User: The target is the AP complex subunit sigma from Mesangiospermae.

Target sequence: MIQAVMVISTQGKPRLLKFYNFQPPEKHQELVRGVFQLLSARPENVSNFVEADAIFGPGAKLVYKHLATLYFVFIFDSSENELAMLDLVQVFVETLDRCFKNVCELDIVFNFNKLHTILDEMILGGQVIETSSEQIVKSVEEIARLEKQSSTASIIPKSISDRFSR

Starting minibinder: GSAEAEEFLEYARENDPDEADFYEALLDRIEREGRELLEQYTGFMREYMLQVFEGDEEAADLFFDAVEALAQ

The predicted pose of the binder on its target:
Amino acid sequence: MIQAVMVISTQGKPRLLKFYNFQPPEKHQELVRGVFQLLSARPENVSNFVEADAIFGPGAKLVYKHLATLYFVFIFDSSENELAMLDLVQVFVETLDRCFKNVCELDIVFNFNKLHTILDEMILGGQVIETSSEQIVKSVEEIARLEKQSSTASIIPKSISDRFSR
Amino acid sequence: GSAEAEEFLEYARENDPDEADFYEALLDRIEREGRELLEQYTGFMREYMLQVFEGDEEAADLFFDAVEALAQ
């Protein structure tokens, strides 16, 4: 299963953390620091695949992609195919690039809900459910459209609150 | 911008210098885009920033005062 997705700055600061198996919140900083130390020590000419046993326990692995000021990281166990996970990181980055012009740290922070929606369209309970960036973008845009309709509807009909006003 | 933003950024440069430029860029974007950005800015963003300021209530208070002032 996929255990976690992280977006970490080149300064080692978390920009997005999503865990598919439970990690106590007090451990999150330790996990991020461990991942950052693994990534920041690597030369650019090596594989983007890393053994992560020391951080996440036996059999744990991670793949990453470095773009601009960000590391995009998927952590997974030995049940997942390594090449498929490398492809999945690429799908995630391509989806972000399609959704945002020149993806940067600010886009991650201001669009946190949308990033979680993107991940939810790709991964359910640690299992990959979609690998087409085109289909992911289409689904995410439809969800965003429906959310705007729901927000507008809740603003307009105030009859329930009026009826229970004393 | 605002006096609240300058106070937060001064605090951040002293106490979290590695992140000061990021915080400044974040506040600059809030100032430029104003209320429209904050209508999209959810309680989830607030929870993220509180996690960033873990254990430093002064940083969190100063930051959210700056955000509110810049969005006026």
């Amino acid at each position: 299963m996929i255990q976690a997705v992280m977006v970490i700055s080149t300064q080692g600061k978390p920009r997005l953390l999503k865990f598919y198996n439970f990690q106590p919140p007090e451990k999150h900083q330790e996990l991020v620091r461990g991942v950052f130390q693994l990534l920041s020590a690597r030369p650019e000419n090596v594989s983007n695949f890393v053994e992560a046993d020391a951080i996440f326990g036996p059999g744990a692995k991670l793949v990453y992609k470095h773009l601009a000021t960000l590391y995009f990281v998927f952590i997974f166990d030995s049940s997942e195919n390594e090449l498929a996970m490398l492809d999945l990181v690429q799908v995630f980055v391509e989806t972000l690039d399609r959704c945002f012009k020149n993806v940067c740290e600010l886009d991650i922070v201001f669009n946190f809900n949308k990033l979680h929606t993107i991940l939810d369209e790709m991964i359910l309970g640690g299992q990959v459910i979609e690998t087409s960036s085109e289909q992911i973008v289409k689904s995410v845009e439809e969800i965003a459209r429906l959310e705007k309709q729901s927000s507008t509807a809740s603003i307009i009909p105030k009859s329930i609150s009026d009826r229970f006003s004393r | 911008g605002s006096a609240e933003a300058e106070e937060f950024l001064e605090y951040a440069r002293e106490n979290d210098p590695d992140e000061a430029d990021f915080y400044e860029a974040l506040l600059d974007r809030i100032e430029r885009e104003g209320r429209e950005l904050l209508e999209q800015y959810t309680g989830f963003m607030r929870e993220y920033m509180l996690q960033v300021f873990e254990g430093d209530e002064e940083a969190a208070d100063l930051f959210f005062d700056a955000v509110e002032a810049l969005a006026q």

Reply: All structures and binding effects here are computed predictions, not measurements.

User: The first round is R29A, in the binder's helix 2. R29 forms a salt bridge with the target's D107 and packs on its F110. Does predicted binding go down?

Reply: No, it goes up, so R29A is kept. A29 makes no steady contact, but the binder shifts and its E54 reaches the target's P14. The new seating may outweigh the lost salt bridge.

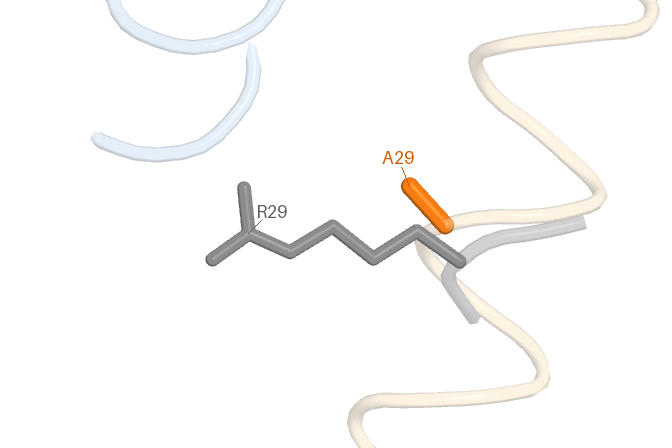
R29A, with no target residue close enough to draw; close-ups show old side chains gray, new ones orange and target residues blue. Dashes in these pictures mark polar contacts in a single prediction; the text goes by what most predictions agree on, which may be fewer bonds.

User: Next come E19D and M45N. E19 packs on the target's K13 and pairs with its R15; M45, in helix 4, touches the target's F112. Do they do anything?

Reply: Yes, they strengthen predicted binding, and both carry forward. Both positions keep their partners, while a shift brings the binder's A29 onto the target's L106, and F44 onto F110. Shorter side chains may allow a closer fit, though neither mutation can be credited alone.

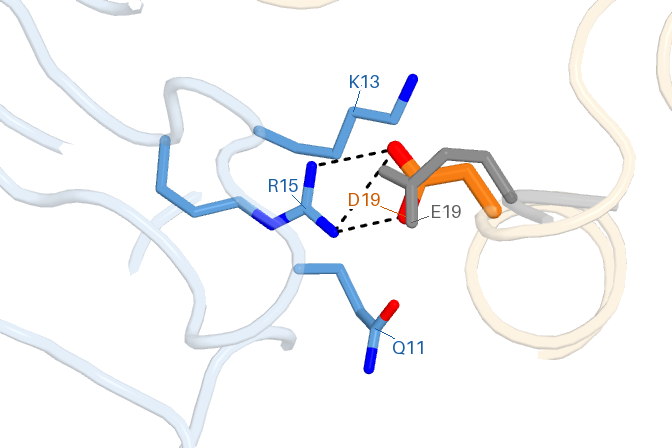
E19D beside target Q11, K13 and R15.

User: N45 rests on the target's F112. Could N45I boost predicted binding?

Reply: No, it likely reduces it sharply, and no reliable pose emerges. Isoleucine branches next to the backbone, which may be awkward here.

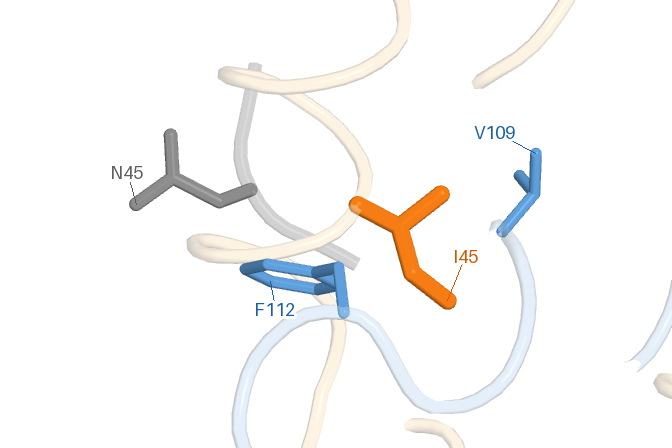
N45I near target V109 and F112, overlaid on the earlier pose.

User: In helix 4, F44 touches the target's F110, M49 its V109, and Q51 packs on its L17 and hydrogen-bonds to that backbone. How does F44I with M49I and Q51M rank against the running best?

Reply: The running best is predicted to bind more strongly. I44 keeps F110, I49 loses steady contact, and M51 spreads over the target's P14, L16 and L17, with a backbone hydrogen bond to its Q29. The binder shifts, its L26 leaves F110, and its Y48 trades a hydrogen bond with the target's R15 backbone for another to that residue. Lost packing may matter, but no single mutation can be blamed.

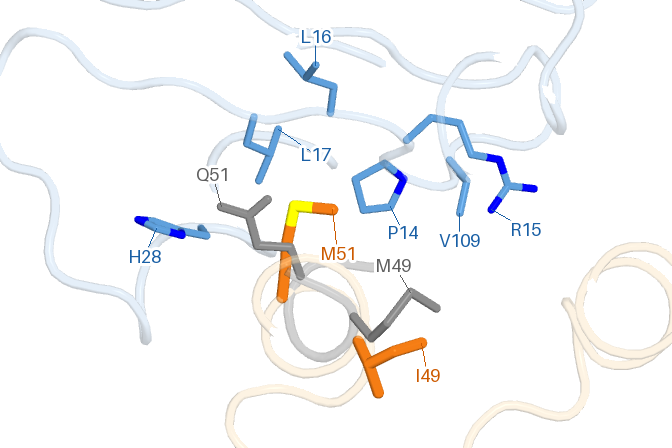
Q51M and M49I with target P14, L16, L17 and V109.

User: L38, in helix 3, has no steady target contact. What happens to affinity with L38A?

Reply: Predicted affinity rises, and L38A stays. A38 makes no steady contact either. The binder shifts, its A29 leaves the target's L106, and Q51 loses its hydrogen bond, so the contacts don't explain the gain.

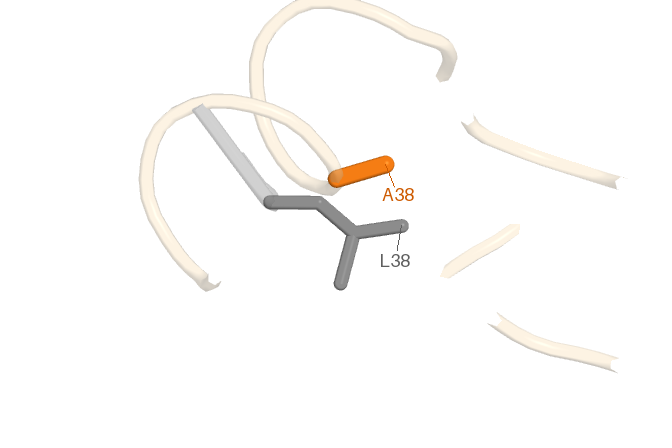
L38A, with no target residue close enough to draw.

User: Q51 still packs on the target's L17. Does Q51E lower predicted binding?

Reply: Yes, steeply, leaving no trustworthy pose. Glutamate adds a charge beside a leucine and cannot donate a hydrogen bond to the target's backbone; either could be costly.

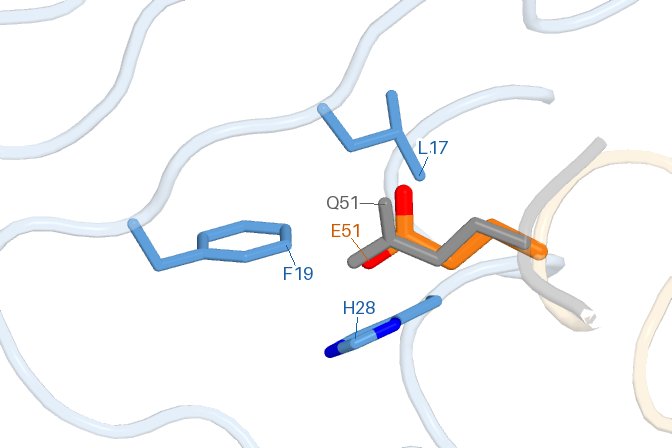
Q51E near target L17, F19 and H28, overlaid on the earlier pose.

User: D19 touches the target's K13 and forms a salt bridge with its R15. Does D19W make any difference?

Reply: Yes, it greatly weakens predicted binding, and the model finds no convincing placement. A bulky, neutral ring probably cannot replace an acid between two basic residues.

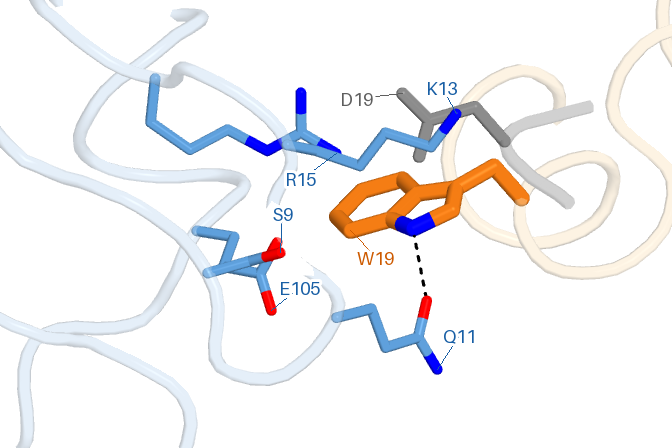
D19W near target K13, R15 and E105.

User: F44 now lies against the target's F112. Could F44D improve predicted binding?

Reply: No, it likely stays about level, so the mutation is not kept. D44 has no steady contact, while Q51 regains its hydrogen bond to the target's L17. The ring seems dispensable.

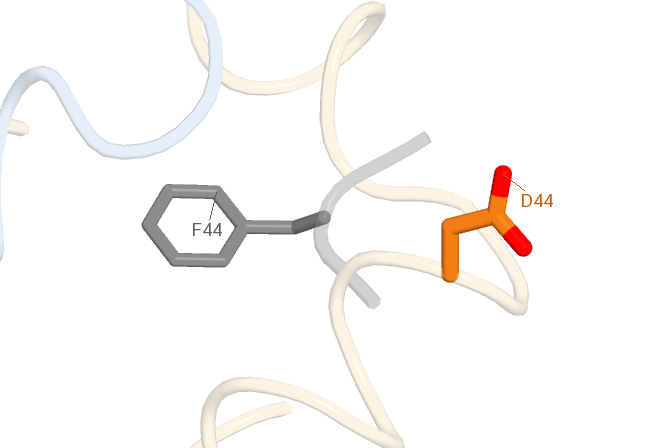
F44D, with no target residue close enough to draw.

User: L26, in helix 2, packs on the target's L106, V109 and F110. Which binds more strongly, L26D or the running best?

Reply: The running best, by a wide predicted margin. The variant has no dependable pose, probably because burying a charge in this greasy patch is expensive.

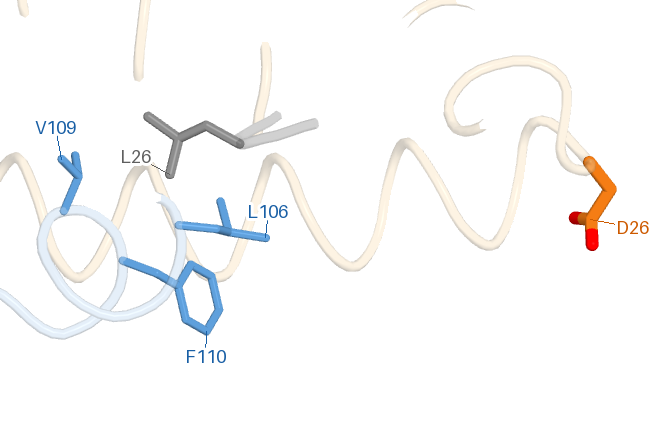
L26D against target L106, V109 and F110, overlaid on the earlier pose.

User: In helix 3, L37 touches the target's F110 and E39 has no steady partner; F44 touches the target's F112. What do L37R, E39F and F44E do to affinity?

Reply: Predicted affinity rises, and all three carry forward. R37 and E44 make no steady contact, but in a shifted pose F39 packs on both F110 and F112, and Q51 hydrogen-bonds to the target's L17 again. The new aromatic packing is a plausible cause, though it is not isolated.

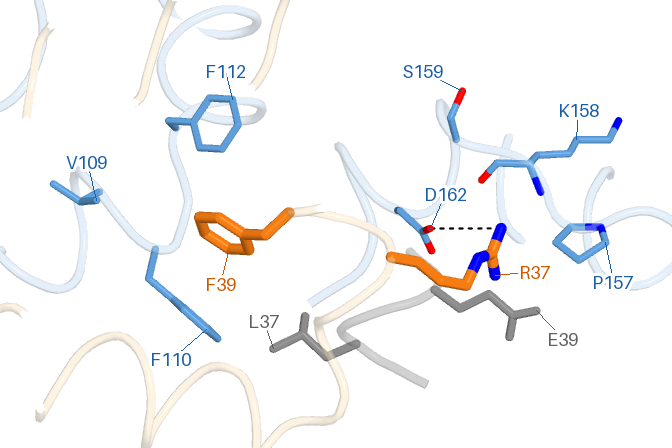
L37R and E39F with target V109, F110 and F112.

User: E36, in helix 3, has no lasting contact with the target. Does predicted binding drop with E36N?

Reply: No, it stays about level, and E36 remains. N36 finds no partner either, so this charge probably matters little.

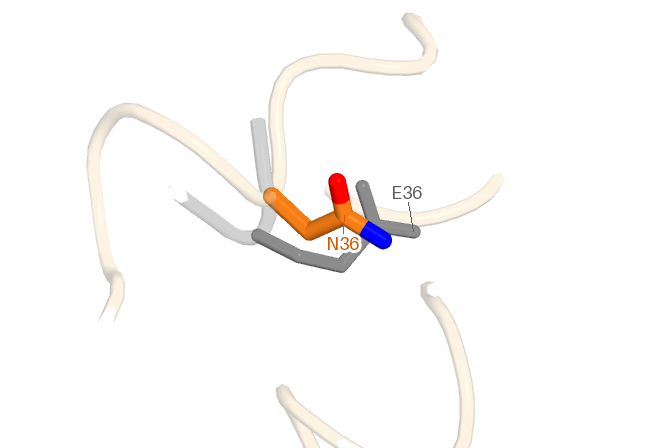
E36N, with no target residue close enough to draw.

User: Does D19A, at the acid facing the target's K13 and R15, affect binding?

Reply: Yes, predicted binding weakens greatly. A19 only grazes the target's I160. The shifted binder sets its Y41 on the target's F110 and loses Q51's hydrogen bond. Since small and large neutral residues both fare badly, the negative charge looks important.

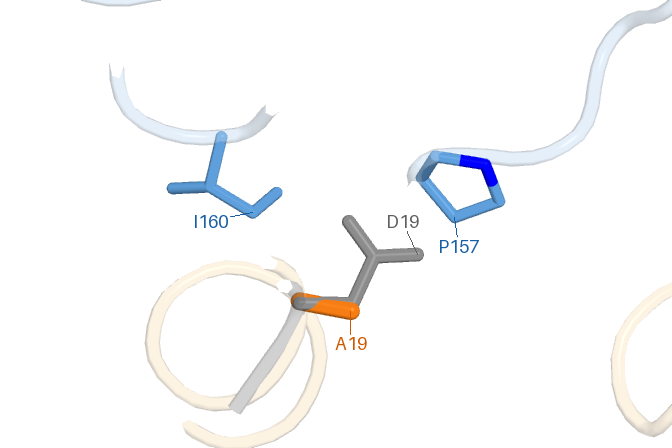
D19A near target P157 and I160.

User: Could L26F, where leucine meets the target's L106, V109 and F110, boost predicted binding?

Reply: No, it likely reduces it. F26 touches the same three residues, but the binder's E54 loses a backbone hydrogen bond with the target's Q29. The ring may be too bulky for this spot.

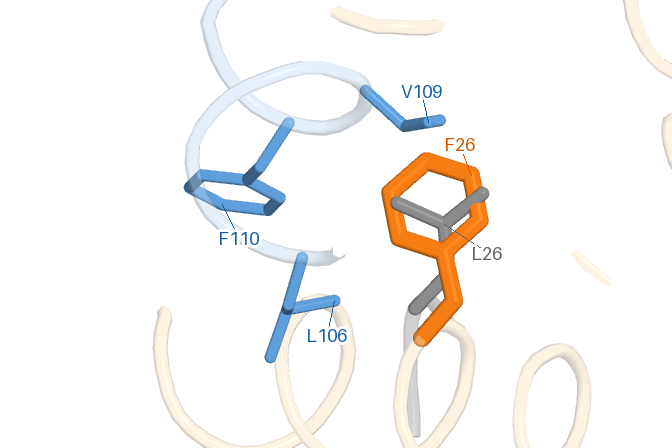
L26F against target L106, V109 and F110.

User: How does L26K, at that same hydrophobic contact, rank against the running best?

Reply: The running best is predicted to bind far more strongly, and the variant has no credible pose. The patch apparently rejects charge of either sign.

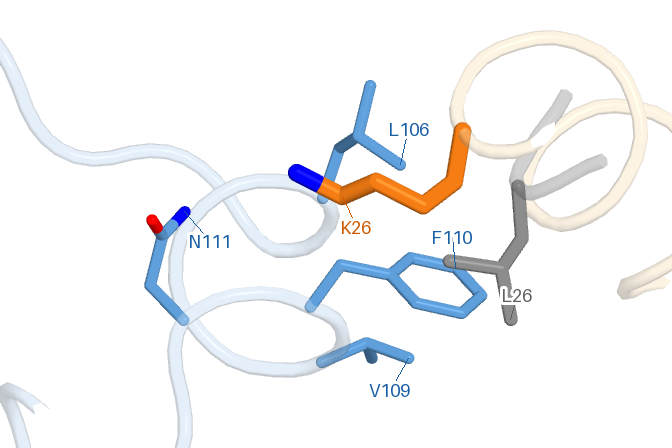
L26K near target L106, V109, F110 and N111.

User: The binder's D16, in a loop, forms a salt bridge with the target's K13. What happens with D16H?

Reply: Predicted affinity holds about steady, so D16 stays. H16 has no steady contact, but the binder shifts and its R37 hydrogen-bonds to the target's N111. That may compensate, or the bridge may contribute little.

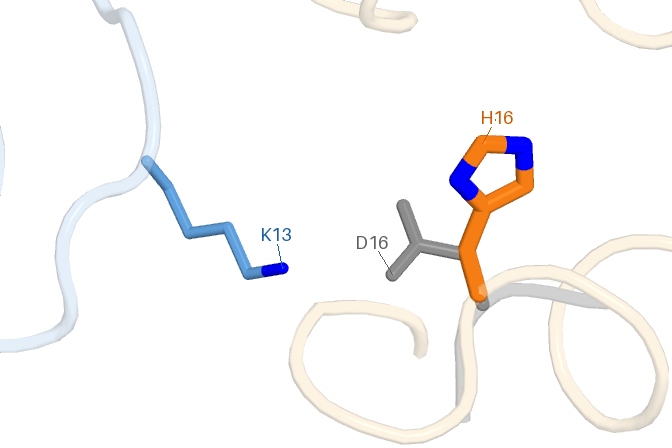
D16H beside target K13.

User: In helix 2, F22 packs on the target's R15, E105, L106 and V109, and E33 on its F110; R37 has no steady contact. Do F22K, E33K and R37W together lower predicted binding?

Reply: Yes, drastically, with no reliable pose. Swapping a well-packed ring for a positive charge beside R15 is the natural suspect, but the other two mutations could contribute.

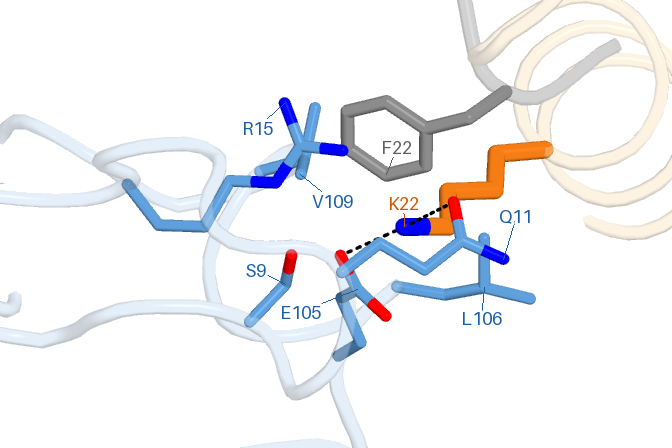
F22K among target R15, E105, L106 and V109.

User: Does N45L, at the asparagine touching the target's F112, change anything?

Reply: Yes, it weakens predicted binding, although L45 still touches F112. Isoleucine also loses here, which suggests that a small polar side chain suits this position better than a hydrophobic one.

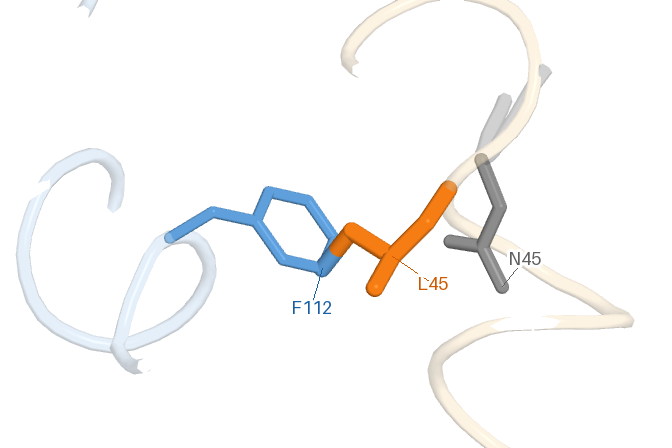
N45L beside target F112.

User: D19 meets the target's K13 and R15, and M49 just brushes its V109. E54, in a loop, pairs with K13, packs on the target's P14 and Q29, and has a backbone hydrogen bond with Q29. Could D19W, M49L and E54L boost predicted binding?

Reply: No, they likely reduce it greatly. W19 touches only K13, L49 has no steady contact, and L54 keeps just its packing, so both salt bridges vanish. In the shifted pose, the binder's Y41 reaches the target's F110 and Q51 loses its hydrogen bond. D19W, damaging by itself earlier, may be explanation enough.

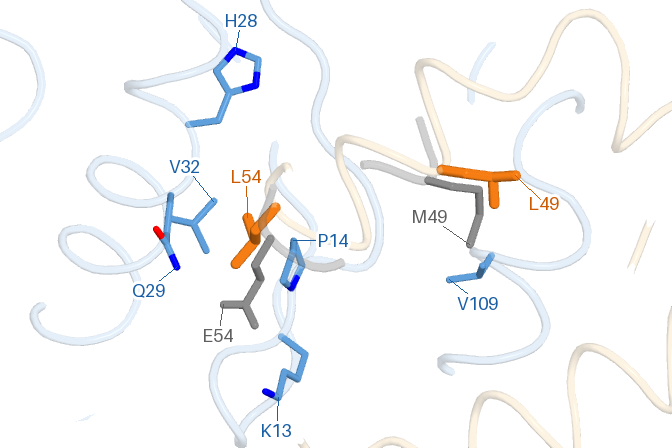
E54L and M49L with target K13, P14, Q29 and V109.

User: L26 still covers the target's L106, V109 and F110. Which ranks higher, L26I or the running best?

Reply: The variant is predicted to bind more strongly and is kept. I26 packs on V109 and F110 while, after a shift, the binder's A25 takes over L106. E54 loses its backbone hydrogen bond, as with L26F, so that loss alone seems not to decide the outcome. Isoleucine may simply fit the patch better.

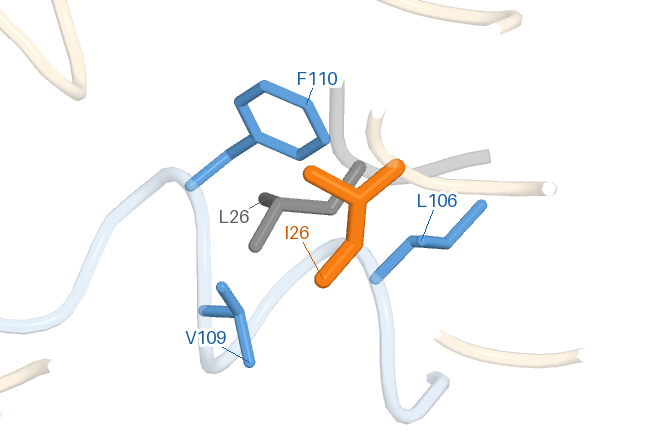
L26I against target L106, V109 and F110.

User: Which design is best overall?

Reply: The one carrying E19D, L26I, R29A, L37R, L38A, E39F, F44E and M45N. It is predicted to bind far better than the start, with a confidently modelled interface.

Final sequence: GSAEAEEFLEYARENDPDDADFYEAILDAIEREGRERAFQYTGENREYMLQVFEGDEEAADLFFDAVEALAQ

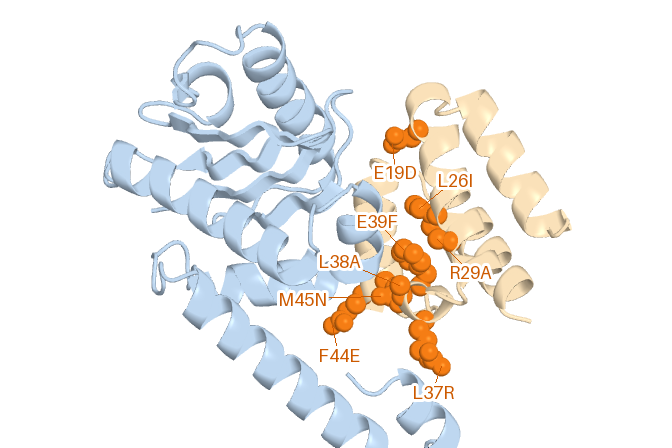
The final complex, with the target pale blue, the binder pale orange and side chains that differ from the start as orange spheres.

User: What does this target want from a binder?

Reply: The predictions favor hydrophobic cover for the target's L106, V109 and F110. The binder's F22, I26 and F39 supply it, together with A25, A29, I30 and A38. Position 26 does best with a medium-sized aliphatic side chain.

They also favor an acid at binder position 19, facing the target's K13 and R15. D16 and E54 pair with K13 too, though D16 seems replaceable. In helix 4, Y48 packs on the target's R15, V109 and F112 and hydrogen-bonds to the R15 backbone, a neutral Q51 hydrogen-bonds to the L17 backbone, and a small polar N45 meets F112. Positions 36 and 44 look tolerant.

The predictions argue against a charge or phenylalanine at 26, losing the acid at 19, glutamate at 51, leucine or isoleucine at 45 and, less certainly, lysine at 22.